Designing a nanobody against a VOC domain-containing protein

The surface this nanobody covers on its target, a VOC domain-containing protein, is formed mainly by a helix and the loop that follows it. Leucines and a proline make a hydrophobic patch there, with acidic and basic side chains around the rim.

Target sequence: MSCRISEIVVDARDPERLARFWSDVLGFVELSREDGAIEIGPASGFGGPQPTLLFIPVAEPTPGKLRLHFDVNPTDGDQERELTRLLELGARPTDVGQADSASWHVLADPEGNEFCLLRRRLDQL

Starting nanobody sequence: EVQLVESGGGLVQAGGSLRLFCAASGFIDGELFTAWLRQAPGKRREWVALILKSGKAVYADSVKDRFTISRDNAKNTVSLQMNSLKPEDTAIYFCARYTRDGTPLWGQGTQVTVSS

In the starting design, the binder's framework residue W47 lies against the target helix at E80, L83, T84 and L87, while its CDR loops reach the target stretch from R92 to D95. Every structure and effect described here is computed rather than measured, with outcomes drawn from comparisons of predicted interfaces. Each design adds a mutation to the current lead, meaning the best design up to that point.

What happens when the binder changes from R to D at position 100, in CDR3?

Result: The mutation is predicted to stabilize the complex, and this design becomes the current lead. Both residues make a backbone hydrogen bond with target R92. Since that bond persists, the likely gain is electrostatic, with a negative side chain replacing a positive one beside the target's arginine.

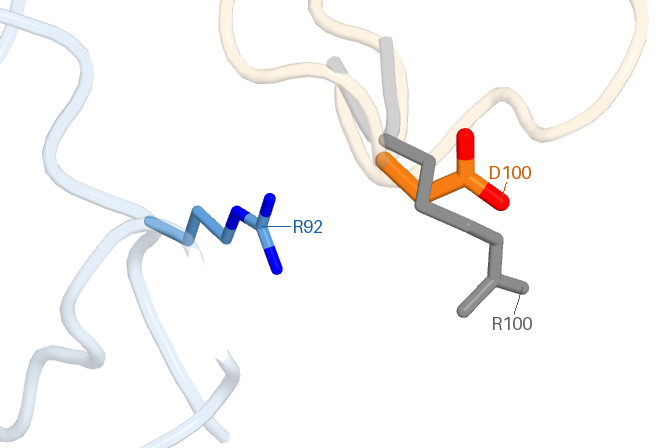
R to D at position 100 beside target R92, with the old side chain in gray, the new one in orange and the target in blue. These views use one predicted model apiece and draw its polar contacts as dashes; the text follows the consensus of the predictions, so the two can differ.

How does L to N at position 52, in CDR2, fare?

Result: It underperforms in silico, so L52 stays. The leucine rests against target P93, T94 and D95, whereas asparagine offers a hydrogen bond to D95, and the packing of binder F33, W47 and Y98 shifts. The new polar bond apparently does not repay the lost hydrophobic contact.

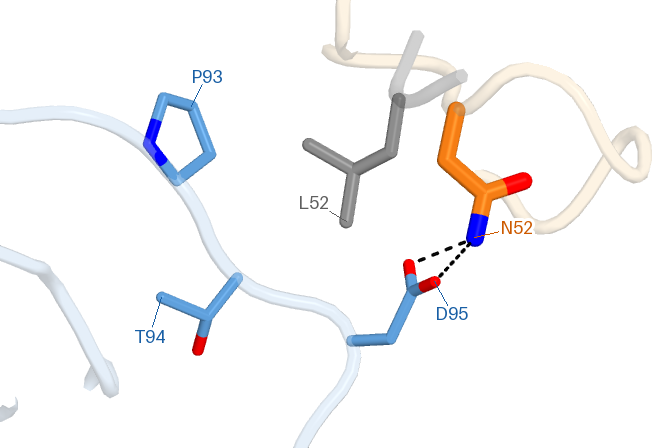
L to N at position 52, with target P93, T94 and D95.

What follows from G to R at position 102, in CDR3?

Result: The mutation is predicted to destabilize the complex greatly and is dropped. Glycine only grazes target R17 and G90, and arginine only grazes R92, but binder D100 and D101 lose their backbone hydrogen bonds to target R92 and R17, respectively. A long, positive side chain near these arginines may push CDR3 out of place.

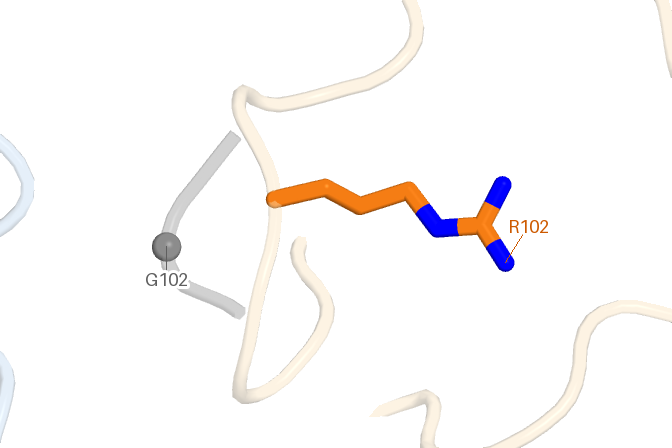
G to R at position 102, with the old binder laid onto the new pose and no target residue near enough to draw.

What does K to Q at position 56, in CDR2, do?

Result: The design underperforms the current lead in silico, and K56 remains. Lysine forms salt bridges with target D95 and D100 and a hydrogen bond to the backbone of target Q98. Neutral glutamine keeps only the packing against D95, which suggests that this acidic stretch favors a positive partner.

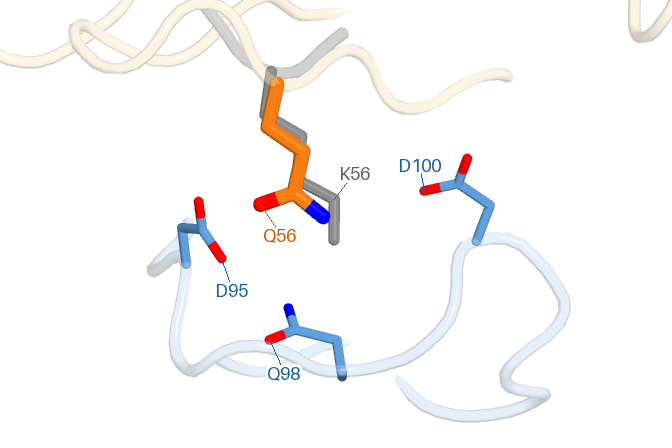
K to Q at position 56, with target D95, Q98 and D100.

How does the complex respond to V to F at position 58, in CDR2?

Result: This design outperforms in silico and takes over as the current lead. Valine brushes target H105, while phenylalanine lightly touches T94 and Q98. Elsewhere, binder F33 and L52 lose packing against target R92 and D95, respectively, and binder D61 loses its backbone hydrogen bond to target E80. These contacts do not explain the gain.

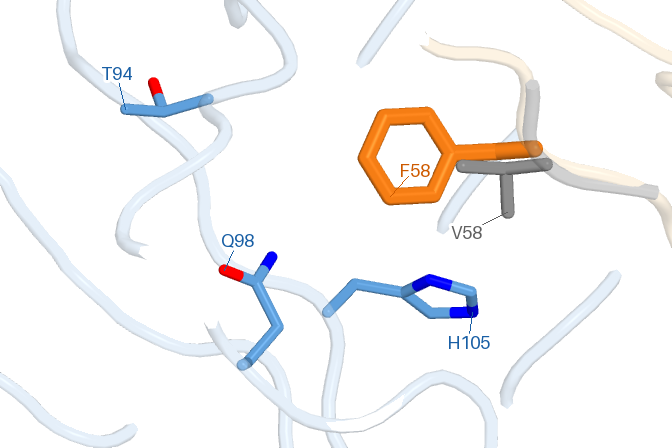
V to F at position 58, with target T94, Q98 and H105.

What about L to I at position 32, in CDR1?

Result: Predicted stability is essentially unchanged, and the current lead keeps L32. Either side chain lies against target R92, so this contact seems indifferent to where the hydrophobic chain branches.

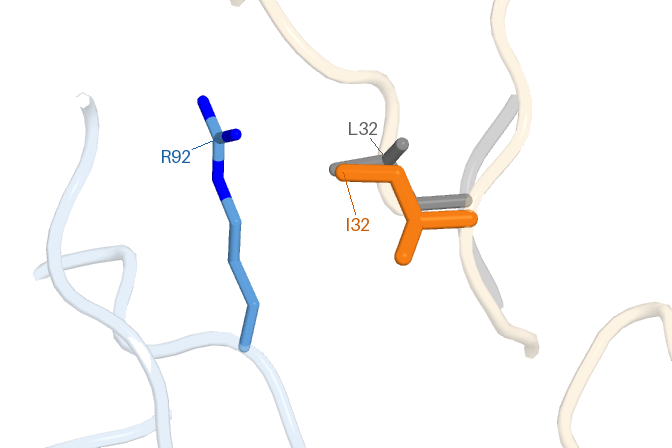
L to I at position 32, with target R92.

What comes of L to Y at position 52?

Result: It underperforms by a wide margin in silico and is discarded. In the current lead, leucine sits against target P93, but with tyrosine the binder cannot be placed reliably on the target. The ring may be too large for the space, though there are no dependable new contacts to confirm this.

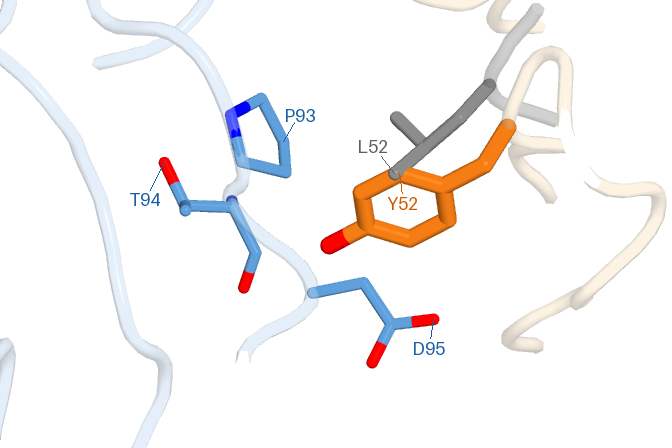
L to Y at position 52, with target P93, T94 and D95.

What is the effect of Y to I at position 98, in CDR3?

Result: Isoleucine is predicted to destabilize the complex, so Y98 is retained. Tyrosine leans on target L87, while isoleucine makes no consistent contact with the target. The shorter side chain probably cannot reach the hydrophobic patch from here.

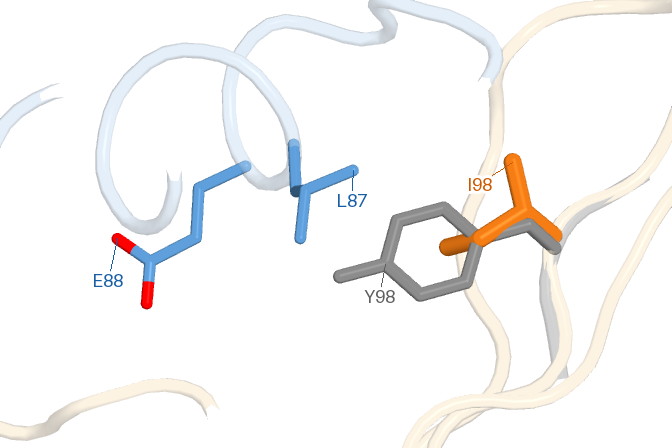
Y to I at position 98, with target L87 and E88.

How does F to Y at position 58 compare with the current lead?

Result: It underperforms in silico, leaving F58 in place. Both rings skim target T94 and Q98, and tyrosine also brushes D95. Binder F33 regains contact with target R92, but binder W47 comes away from target H105. The added hydroxyl may sit poorly here and nudge the neighboring packing.

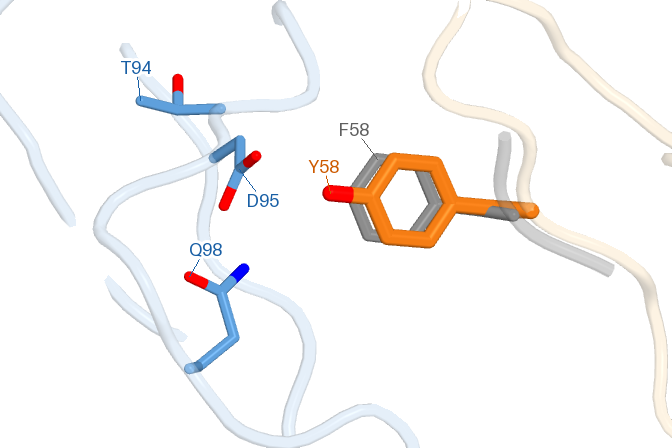
F to Y at position 58, with target T94, D95 and Q98.

What does K to Q at position 56 do now that the binder carries F58?

Result: This time it is predicted to destabilize the complex strongly, and K56 again stays. Glutamine still rests on target D95 but loses the salt bridge to target D100, while binder D61 recovers its backbone hydrogen bond to target E80. Lost charge pairing is the likely cost in both backgrounds, although the contacts do not explain why it is larger here.

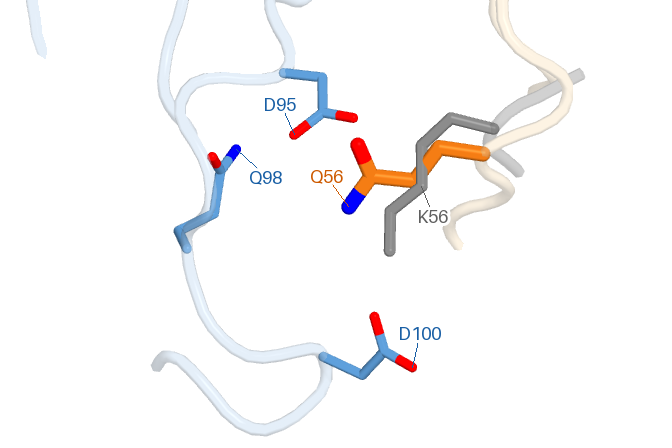
K to Q at position 56, shown with target D95, Q98 and D100.

What happens with L to R at position 50, in CDR2?

Result: The design severely underperforms in silico and is set aside. Leucine contacts target P93, and the arginine variant yields no trustworthy arrangement of the complex. A plausible reason is that a long, charged side chain is hard to bury against the hydrophobic patch.

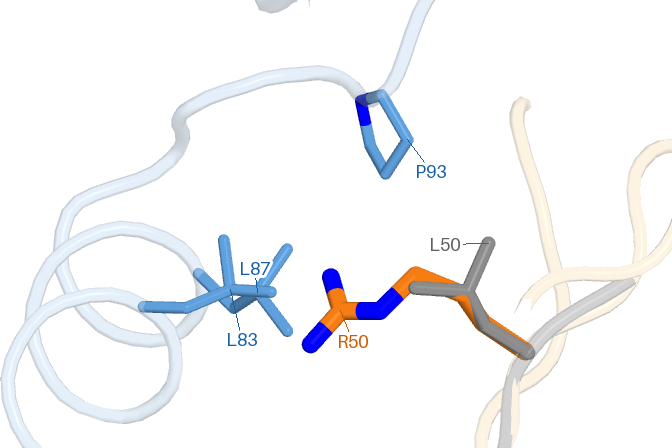
L to R at position 50, with the variant laid onto the earlier design's pose beside target L83, L87 and P93.

How does G to S at position 102 turn out?

Result: It roughly matches the current lead in silico and is not carried forward. Where glycine merely grazes target R17, serine forms a hydrogen bond to it. Binder F33 also gains packing against target R92, and binder Y98 a hydrogen bond to the backbone of target L87. Added contacts need not bring a predicted advantage.

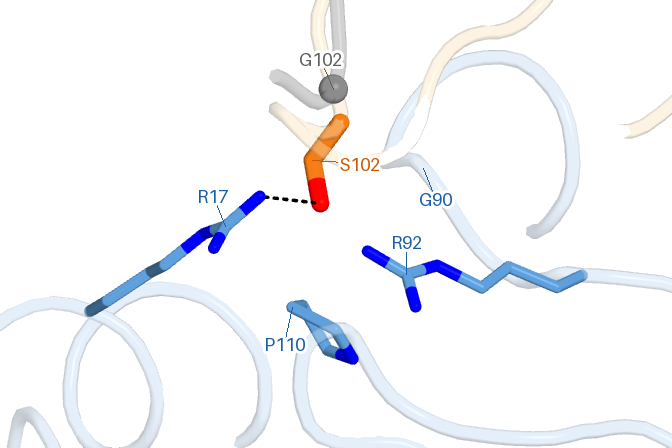
G to S at position 102, with target R17, G90, R92 and P110.

And what of G to E at position 102?

Result: The mutation is predicted neither to stabilize nor to destabilize the complex appreciably, so G102 stays. Like glycine, glutamate makes only glancing contact with target R17. Because this fairly long side chain is tolerated, arginine's earlier penalty may reflect its positive charge or its still greater size.

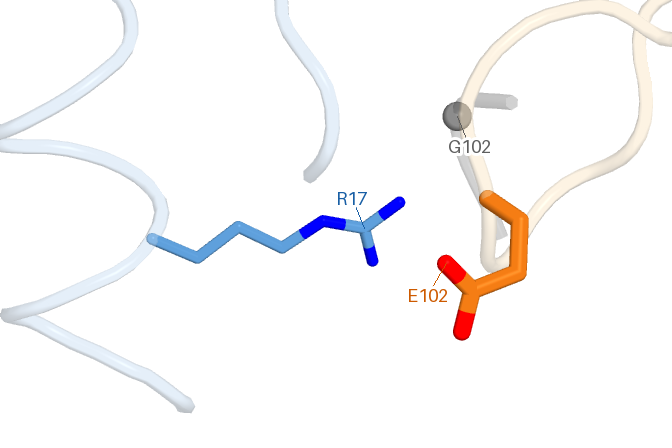
G to E at position 102, with target R17.

What follows from D to S at position 101, in CDR3?

Result: The two designs perform about equally in silico, and the current lead keeps D101. Its backbone hydrogen bond to target R17 fades to a light touch with serine. Neither that bond nor the negative charge appears essential by itself.

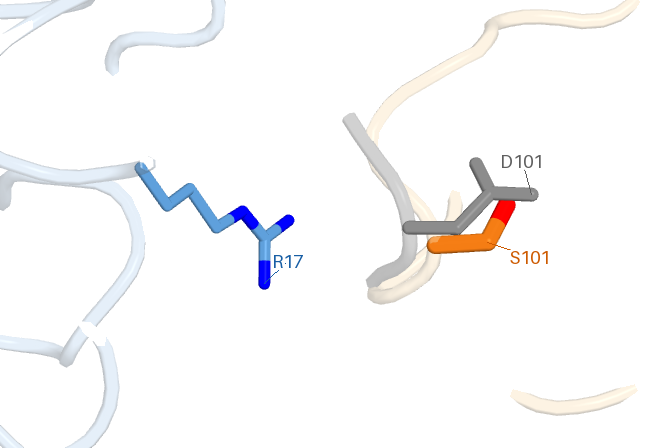
D to S at position 101, with target R17.

How does F to V at position 33, in CDR1, fare?

Result: Valine is predicted to stabilize the complex, making this design the current lead. Phenylalanine lies against target L87 and P93, whereas valine meets R92 and P93. Binder L52 and S54 now pack against target D95, and S54 also forms a hydrogen bond to it. In exchange, binder L32 and K56 lose packing against target R92 and D95, respectively, and binder W47 loses a hydrogen bond to target E80. The smaller side chain may let CDR2 settle more favorably on the target loop.

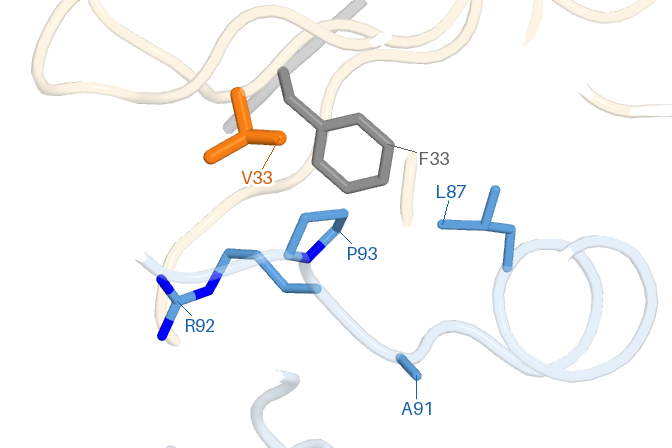
F to V at position 33, with target L87, A91, R92 and P93.

What is the effect of L to I at position 52?

Result: Isoleucine underperforms in silico, so L52 is kept. Both side chains contact target P93 and D95. Binder K56 gains a salt bridge with target D95, while binder W47 loses its packing against target L87. Branching closer to the backbone may shift the binder on the hydrophobic patch.

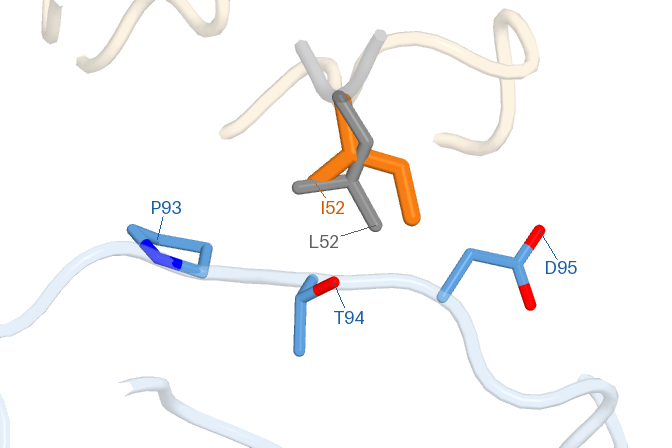
L to I at position 52, with target P93, T94 and D95.

The best design overall combines R to D at position 100, V to F at position 58 and F to V at position 33. It far outperforms the starting nanobody in silico, and its interface is predicted with confidence.

Final nanobody sequence: EVQLVESGGGLVQAGGSLRLFCAASGFIDGELVTAWLRQAPGKRREWVALILKSGKAFYADSVKDRFTISRDNAKNTVSLQMNSLKPEDTAIYFCARYTDDGTPLWGQGTQVTVSS

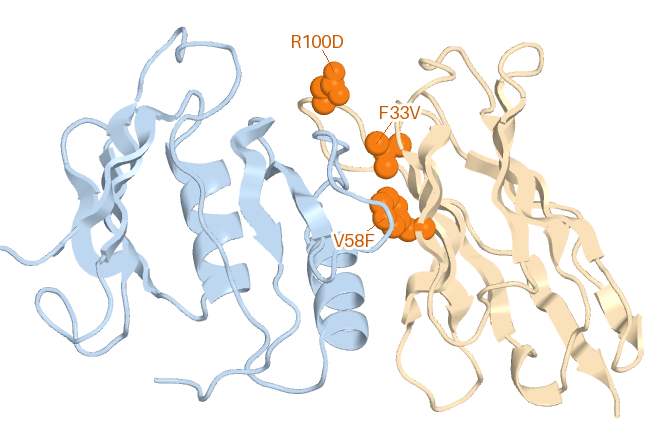
The whole final complex, with the target in pale blue, the binder in pale orange and the side chains that differ from the start as orange spheres.

What, then, does this target want from a binder? The predictions favor well-fitted hydrophobic side chains over target L87 and P93. In the final model, binder W47 spans the helix, L50 touches both residues, and Y98 reaches L87 and the loop beyond it, although W47 itself is never varied. Size preferences are local: valine is favored over phenylalanine at binder position 33, phenylalanine over valine or tyrosine at 58, and leucine over asparagine, tyrosine or isoleucine at 52.

Around the rim, the predictions favor complementary charges, with binder K56 forming a salt bridge to target D100 and binder D100 forming one to target R92 in the final model. There is more freedom at binder positions 32, 101 and 102, which tolerate isoleucine, serine, and serine or glutamate, respectively, without a computed gain. The predictions argue against shortening binder Y98 to isoleucine, and most strongly against arginine at binder position 50 or 102, tyrosine at 52, and trading the charge of K56 for glutamine.